Student: The target is a BLUF domain-containing protein from Hyphomonas, with this sequence: MYRLIYISSASEDISATDIRDILTTAVSNNRDMEITGLLMYNGLNFMQVLEGKRDDIEPLFEKISNDKRHVSVASILQGDADTRIFAPWAMLFKKVKPETAEDDVPEVTMSEIMALDMPDNVRTIIKNFDNLLG

The starting design is a 90-residue minibinder: LSKKEKALREKFEIQVKFVVKLLKDMKGVKLKKIKVRGNRLVFFVKDKVDDSDDDDEANYKYLIELKYIGKKNDKFLKKQGKKAMKEYDQ

Predicted starting complex, target first:
């Protein structure tokens, strides 16, 4: 099992439709590759956790790094993992500070995320991103 | 400095500050050094109890890489690295 966490800046012209497309594509593709994870978005930045086989995760991350909707992709954590944190979800989604009127994308609360069993370093990354001003 | 380049620098500075804050909040680790590699800042993170001077990359717990997508500027990146290291030490 492999886990990769990255942060990126969203392109300045990203739209609610772009967010939906990113999530819809991730759910479909991740399900086929047995990838699970979390995507957080705060209006300026993405943070994503990816869990799965290394041979699937590394090429996916390279594709994300070249995606024009992500500007300035930074790998925060990557390596072997014993178990999945987000096993039930091809991609769990959390809007950080969702102050828009557009709520047609399913999302999870921070309380629901923090209820999951996860390593301390992953928990710290998620908490710090949730506090990042968008 | 163009409007586009200034915006890219500001976004990068936000990422640098995020990484510094994250590393200060993480338990059991310490930031050893920050290096410029191409158009990236690389944060070299060790276990807090590891006092060795071993500089082999396989012995670091994490390497965090922030890629700057603006025009290559070693002076800007070095300044960001020095600022980040100073902020971490505070």

How does it sit on the target?

Tutor: All the structures and binding effects here come from computation rather than measurement. The binder's first helix lays F18 and L22 against a target helix around I125, N128 and F129. Its third strand runs beside the target strand spanning S72 to L77, and the following loop reaches target V71.

Student: The first trial is L22F/I64E. Binder L22 packs against target T124, I125 and N128, and binder I64 against target I76. How does the variant stack up against the start?

Tutor: Far behind in predicted binding, with no reliable pose. Crowding at the helix or a charge beside greasy target I76 could be responsible. The start remains the parent, meaning the best design so far, on which each trial builds.

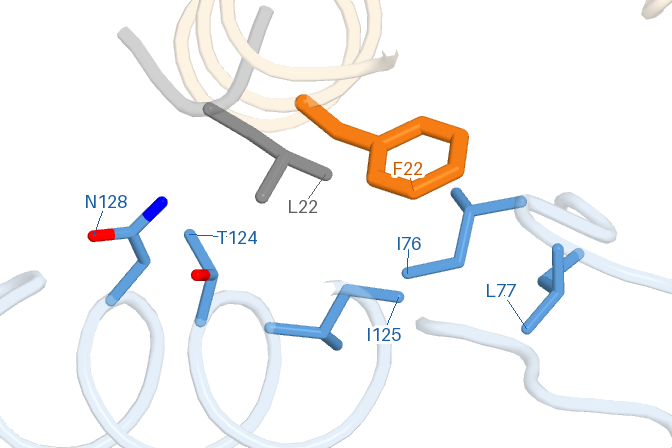
L22F near target T124, I125 and N128, with the old side chain gray, the new one orange and target residues blue. In every panel, a dashed line is a polar contact in that particular model; the description keeps to bonds found in a majority of the models.

Student: In F18S/M26Y/I64N, binder F18 starts against target I7, N128, F129 and L132, loop residue M26 against target N121 and T124, and I64 against target I76. Is this a poorer binder?

Tutor: Yes, it is predicted to be much poorer, and cannot be placed confidently. Making two hydrophobic contacts polar is a plausible cause, though the tyrosine may contribute.

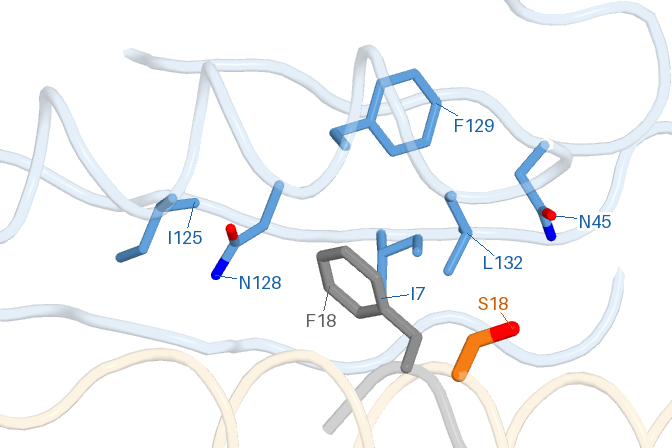
F18S among target I7, N128, F129 and L132.

Student: Q15I replaces a helix glutamine that hydrogen-bonds to target S72, including its backbone. Is that bad news for binding?

Tutor: No, very good news: predicted binding rises sharply, and this becomes the parent. I15 packs against target S8, S9 and S72, while binder K67 gains a backbone hydrogen bond with target V73. A compact hydrophobic side chain probably fits better here, letting the strands pair more closely.

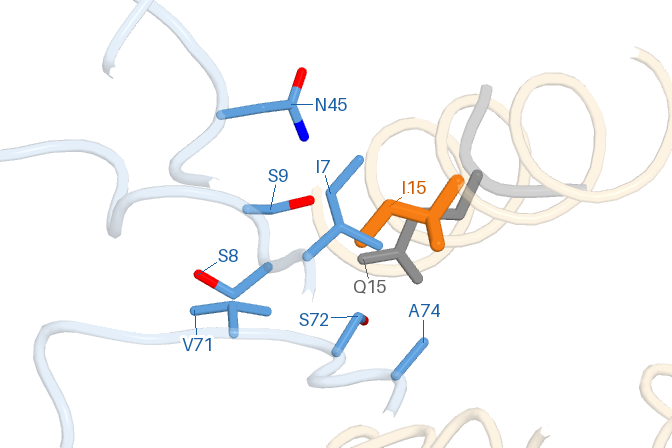
Q15I beside target I7, S8, S9 and S72.

Student: I64E/I69Y changes the binder's strand contact with target I76 and its loop contact with target V71. How does it compare with the parent?

Tutor: Its predicted binding falls far behind. Binder E64 still meets target I76, while Y69 lies along target V71 to V73 and hydrogen-bonds to the target S65 backbone. I suspect the cost of partly burying a carboxylate, but neither mutation is tested alone.

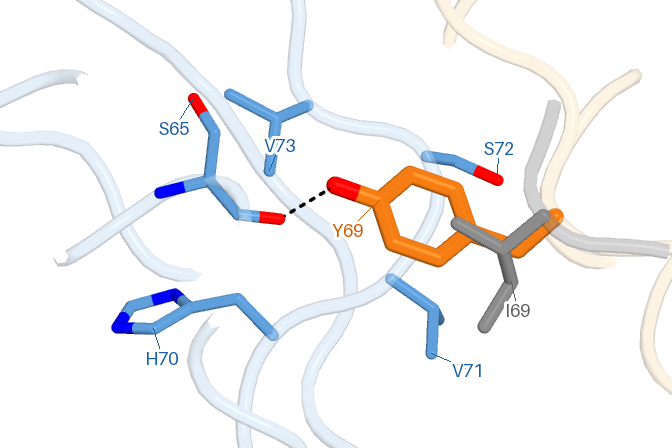
I69Y near target S65, V71, S72 and V73.

Student: Next is E65F/I69K. Binder E65 pairs backbone to backbone with target S75, and I69 rests on target V71. Does it bind less well?

Tutor: No, it is predicted to bind better, and both mutations carry forward. F65 keeps the pairing. K69 retains the valine contact and hydrogen-bonds to the backbones of target S65, D67 and H70. An ammonium group suits such a cluster of carbonyls, although phenylalanine may also help by favoring a strand.

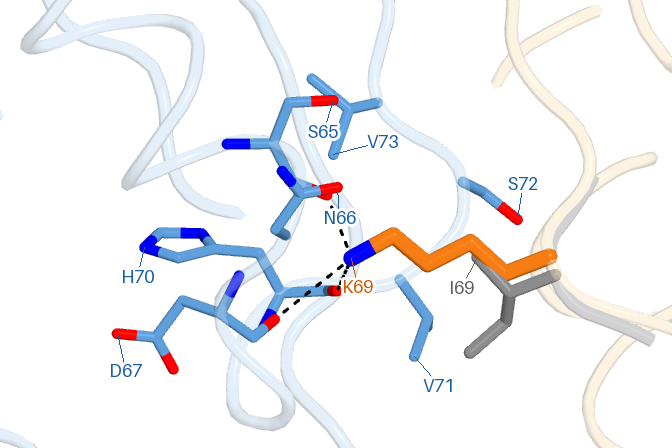
I69K with target S65, D67, H70 and V71.

Student: What about K11Y/I15F? In the parent's helix, K11 touches target S9, A10 and E12, and I15 now sits against target I7. Does binding suffer?

Tutor: Yes, severely in the prediction, and no dependable pose emerges. Two aromatic rings may be too bulky here, or the lysine's polar contacts may be missed.

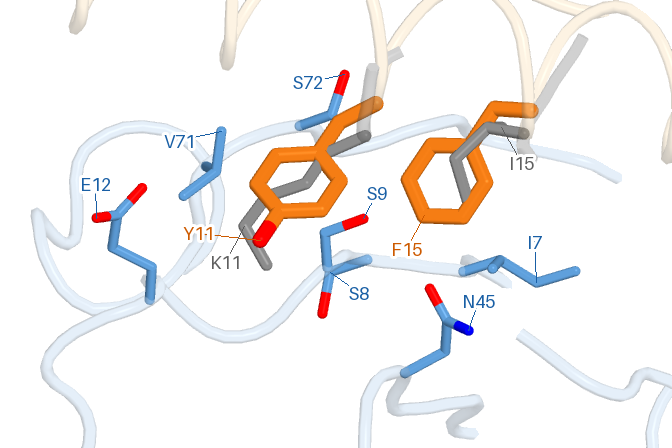
I15F and K11Y near target I7, S9, E12 and S72.

Student: L8I/K21N also alters the helix, where L8 contacts target V71 and K21 only grazes target N128. Where does it stand?

Tutor: Ahead on predicted binding, so it becomes the parent. I8 just brushes target V71 and S72, and N21 stays marginal. Binder K67 gains a hydrogen bond to target N66, while M26 loses target T124. These contacts don't clearly explain the gain.

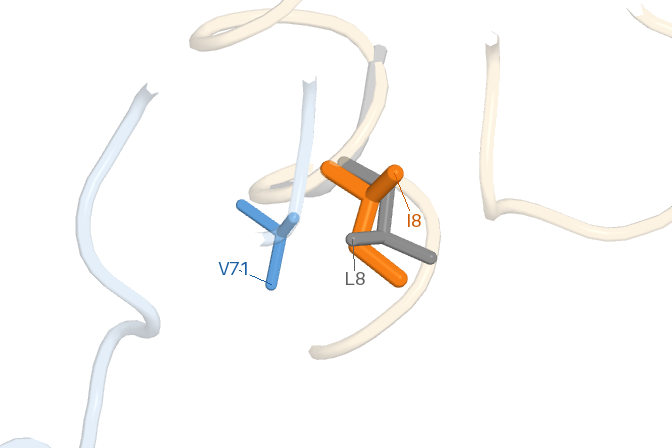
L8I beside target V71.

Student: In F65M/K67G, the old strand residues pair with the backbones of target S75 and V73, respectively, and K67 also bonds to target N66. Is this a weaker binder?

Tutor: Yes, it is modelled as far weaker. Both backbone pairings survive, but the bond to target N66 goes. Flexible glycine probably loosens the strand, and losing the phenylalanine could add to the cost.

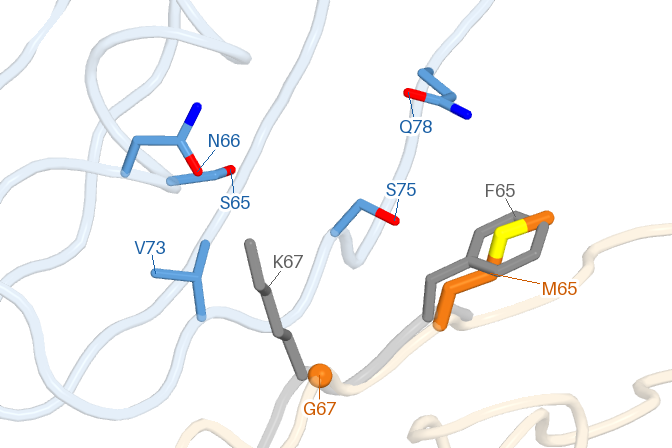
K67G and F65M alongside target N66, V73 and S75.

Student: Then comes R40K/Y62M/L66M. Binder R40, on the second strand, has no lasting target contact. Y62 touches target L77 and hydrogen-bonds to target N121, and L66 covers target A74. Bad news?

Tutor: No, predicted binding improves, and all three join the parent. K40 stays uninvolved, M62 skims target I76 and L77, and M66 still covers the alanine. Binder D25 and M26 gain packing on target T124 and I125, respectively, so perhaps the helix settles better. No single mutation can take the credit.

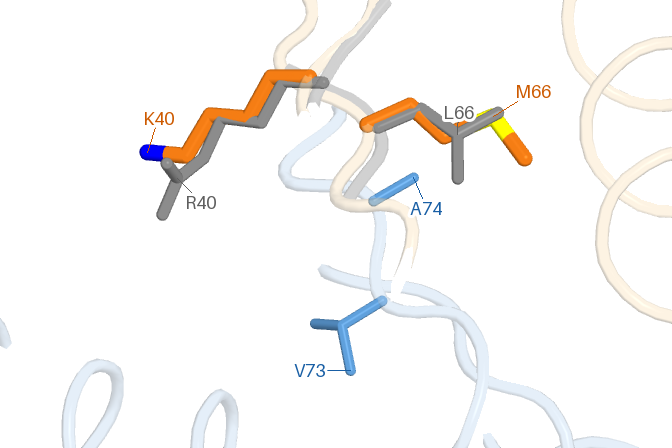
L66M and R40K, with target V73 and A74.

Student: How does F12M/L22F/K69H stack up? Helix residue F12 grazes target S72, L22 sits on the target helix, and K69 holds its three backbone partners.

Tutor: Far behind the parent, as computed. M12 engages target S72, F22 reaches target I76, and H69 bonds to the backbones of target S65 and S72, leaving D67 and H70. Binder D25 and M26 lose their recent packing. The new contacts apparently cannot repay those losses.

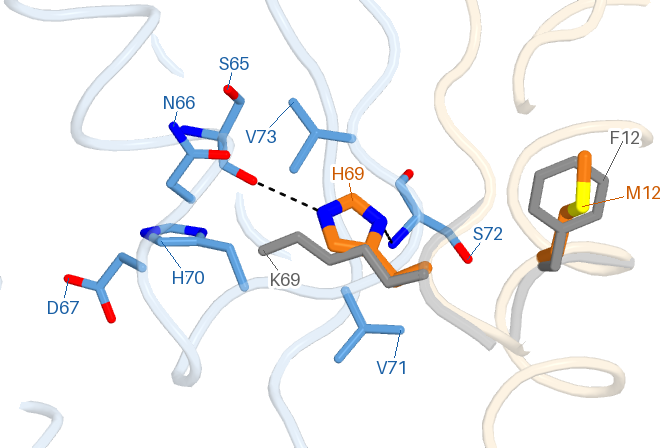
K69H and F12M near target S65, D67, H70 and S72.

Student: I15L/I64T replaces the binder isoleucines touching target I7 and I76. Is it a poorer binder?

Tutor: Yes, by a wide predicted margin. Yet L15 keeps target I7 and adds S72, V73 and A74, while T64 stays on target I76 and bonds to its backbone. The contacts offer no clear explanation, though isoleucine's shape or hydrophobicity may matter at either position.

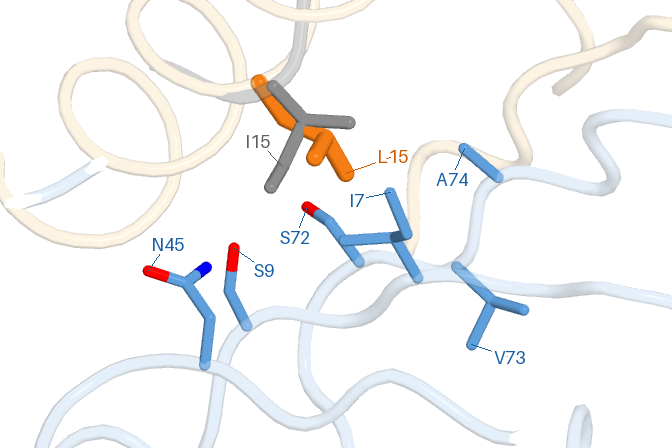
I15L among target I7, S72, V73 and A74.

Student: Consider A7K/F18T/K69F. Helix residue A7 hardly reaches target E12, F18 nestles among target I7, M47, N128, F129 and L132, and K69 bonds to the target backbone. Does binding take a hit?

Tutor: Yes, a large predicted one, leaving no trustworthy pose. Threonine probably cannot fill the ring's space, and a phenylalanine side chain cannot donate lysine's hydrogen bonds.

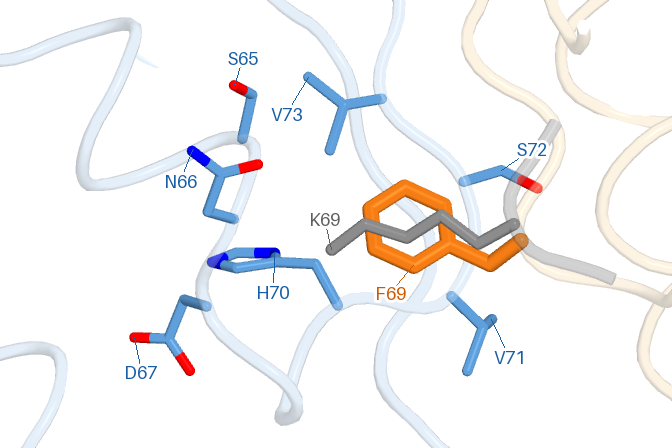
K69F near target S65, D67, H70 and V71.

Student: L22D alone changes the leucine lying on target T124, I125 and N128. How does it fare against the parent?

Tutor: It trails far behind in predicted binding. D22 touches target I125 and hydrogen-bonds to target N128, but nearby binder D25 and M26 lose packing. This patch seems to need nonpolar cover, and a hydrogen bond is unlikely to pay for stripping water from a charge.

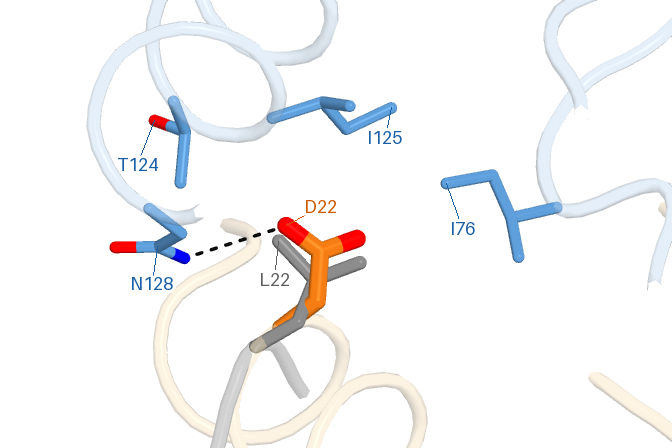
L22D against target T124, I125 and N128.

Student: With I15E/K67L, binder I15 starts on target I7, while K67 bonds to target S65 and N66 and pairs with V73. Is binding weaker?

Tutor: Yes, it is expected to be much weaker. E15 hydrogen-bonds to target S9 and S72 but leaves I7, and L67 keeps only the backbone pairing. Burying a charge and removing the lysine's bonds could both hurt.

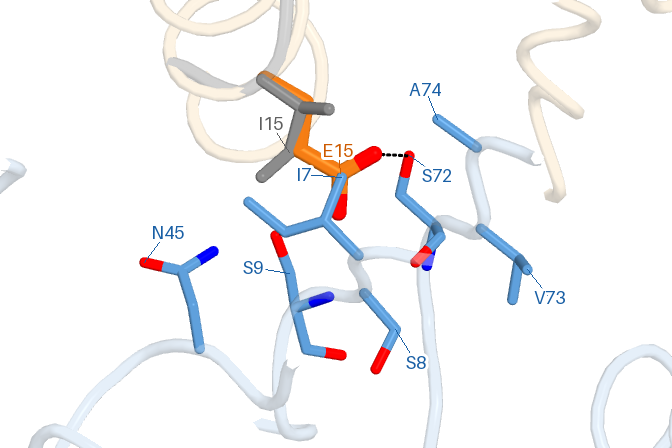
E15 replacing I15 near target I7, S8, S9 and S72.

Student: Is M62L/K69M bad news? Binder M62 lightly touches target I76 and L77, and K69 bonds to target S65, D67 and H70.

Tutor: Yes, predicted binding drops. L62 packs against target L77, and M69 keeps target V71 but makes none of those hydrogen bonds. Methionine has similar reach without the charged tip, which suggests the tip matters, though the other mutation may share the blame.

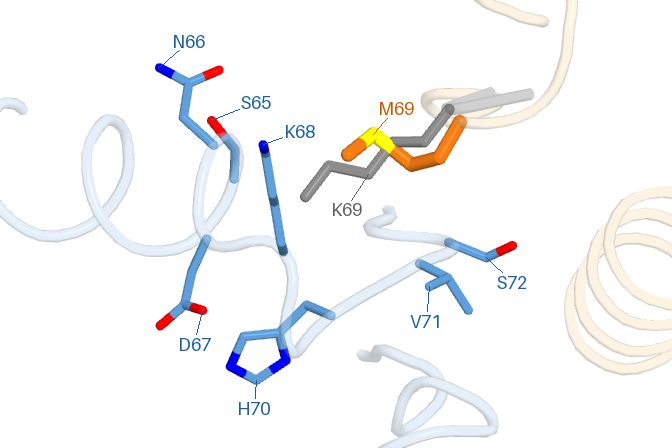
K69M beside target S65, D67, H70 and V71.

Student: K11R replaces a lysine that touches target S9 and V71, bonds to the target A10 backbone and forms a salt bridge with target E12. How does it compare?

Tutor: Roughly level in predicted binding, so the parent stays. R11 loses the salt bridge but adds contact with target L44 and a backbone hydrogen bond to target S9. The changes seem to cancel.

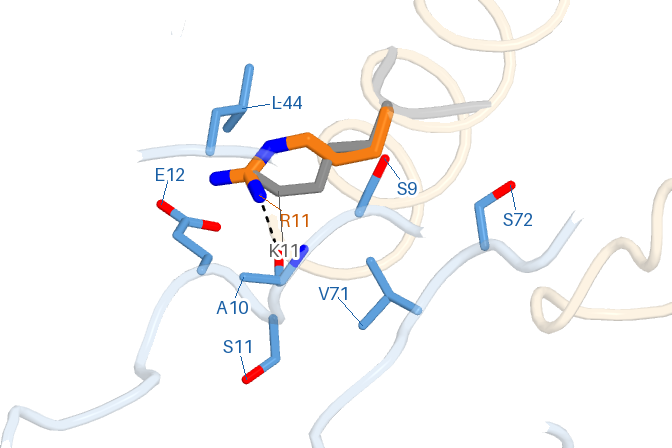
K11R among target S9, A10, E12 and L44.

Student: In I15E/M26L/K69E, binder I15 starts on target I7, M26 on target N121 and I125, and K69 at the carbonyl cluster. Is the variant a poorer binder?

Tutor: Yes, far poorer by prediction, with no convincing placement. Glutamate should suit neither the hydrophobic contact nor the carbonyl oxygens, and the leucine's effect cannot be separated.

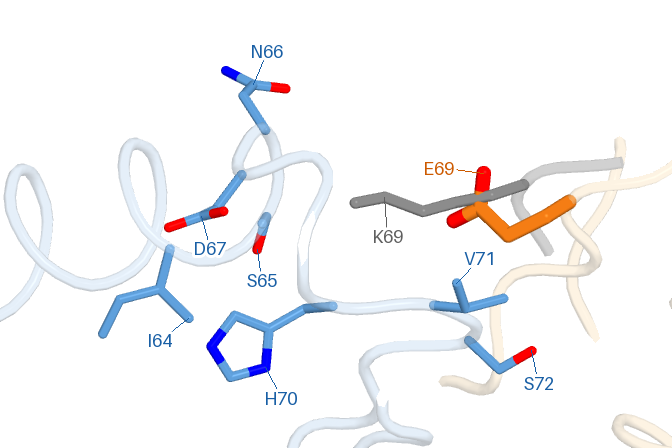
K69E near target S65, D67 and H70.

Student: What of I14F/V19F/M66L? Helix residues I14 and V19 just brush target L132 and I76, respectively, and M66 covers target A74. Does binding suffer?

Tutor: Yes, computed binding falls steeply, and the pose is uncertain. Earlier parents accommodate leucine at binder position 66, so crowding by the new rings is the likelier cause.

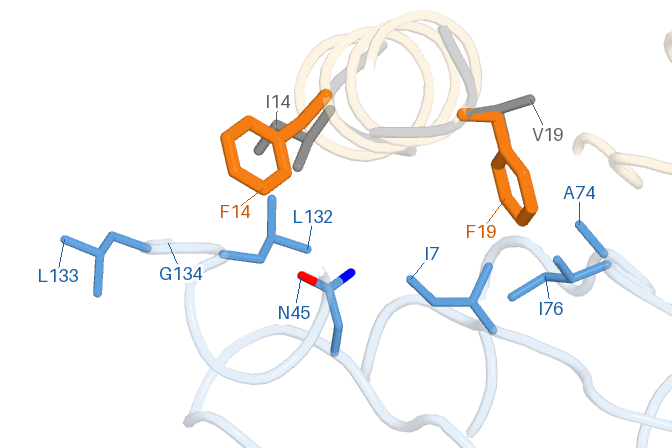
I14F and V19F with target I7, I76 and L132.

Student: In D25K/K69I, helix residue D25 starts against target T124 and bonded to target N128, while K69 holds the carbonyl cluster. How does this stack up?

Tutor: Far behind on predicted binding. K25 still bonds to target N128 but leaves T124, and I69 keeps only target V71. Lost loop hydrogen bonds and looser helix packing probably both contribute.

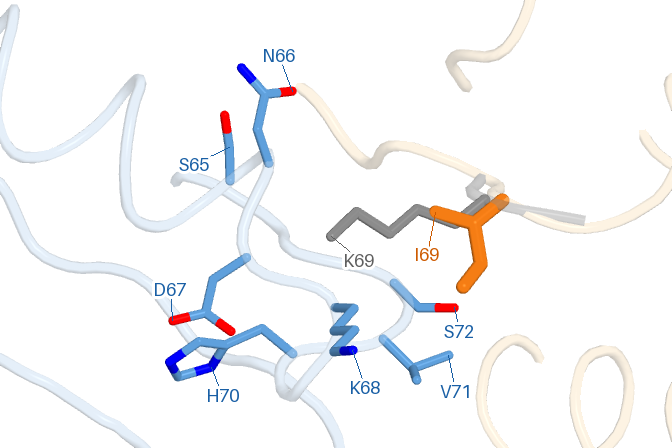
K69I beside target S65, D67, H70 and V71.

Student: Which design comes out best overall?

Tutor: The one carrying L8I/Q15I/K21N/R40K/Y62M/E65F/L66M/I69K, which has a confidently modelled interface and is predicted to bind far better than the start: LSKKEKAIREKFEIIVKFVVNLLKDMKGVKLKKIKVRGNKLVFFVKDKVDDSDDDDEANYKMLIFMKYKGKKNDKFLKKQGKKAMKEYDQ

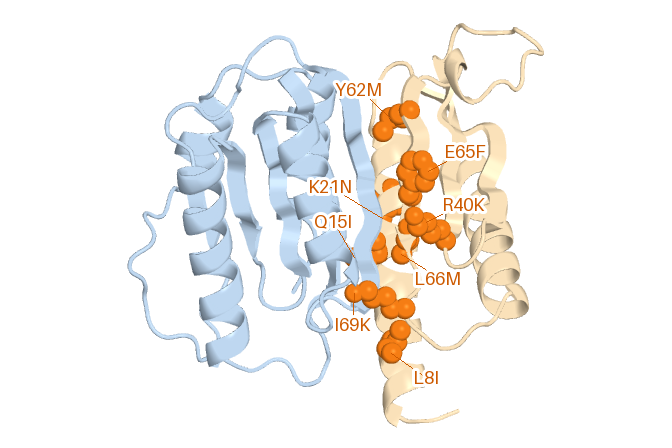
The final complex, with the target pale blue, the binder pale orange and side chains that differ from the start as orange spheres.

Student: So what does this target want from a binder?

Tutor: The predictions favor a hydrophobic helix face, with isoleucine at binder position 15 against target I7, phenylalanine at 18 beside target F129, and leucine at 22 on target I125. Positions 15 and 22 have support from single mutations, while most other preferences are inferred from combinations. At the edges, lysine or arginine serves at 11, and D25 bonds to target N128.

They also favor a binder strand paired with target V73 and S75, carrying hydrophobic I64, F65 and M66, followed by lysines at 67 and 69 that donate hydrogen bonds to the target stretch from S65 to H70. They argue against acidic or small polar residues at the hydrophobic contacts, extra aromatic bulk along the helix face, glycine in the strand, and giving up either of those two lysines.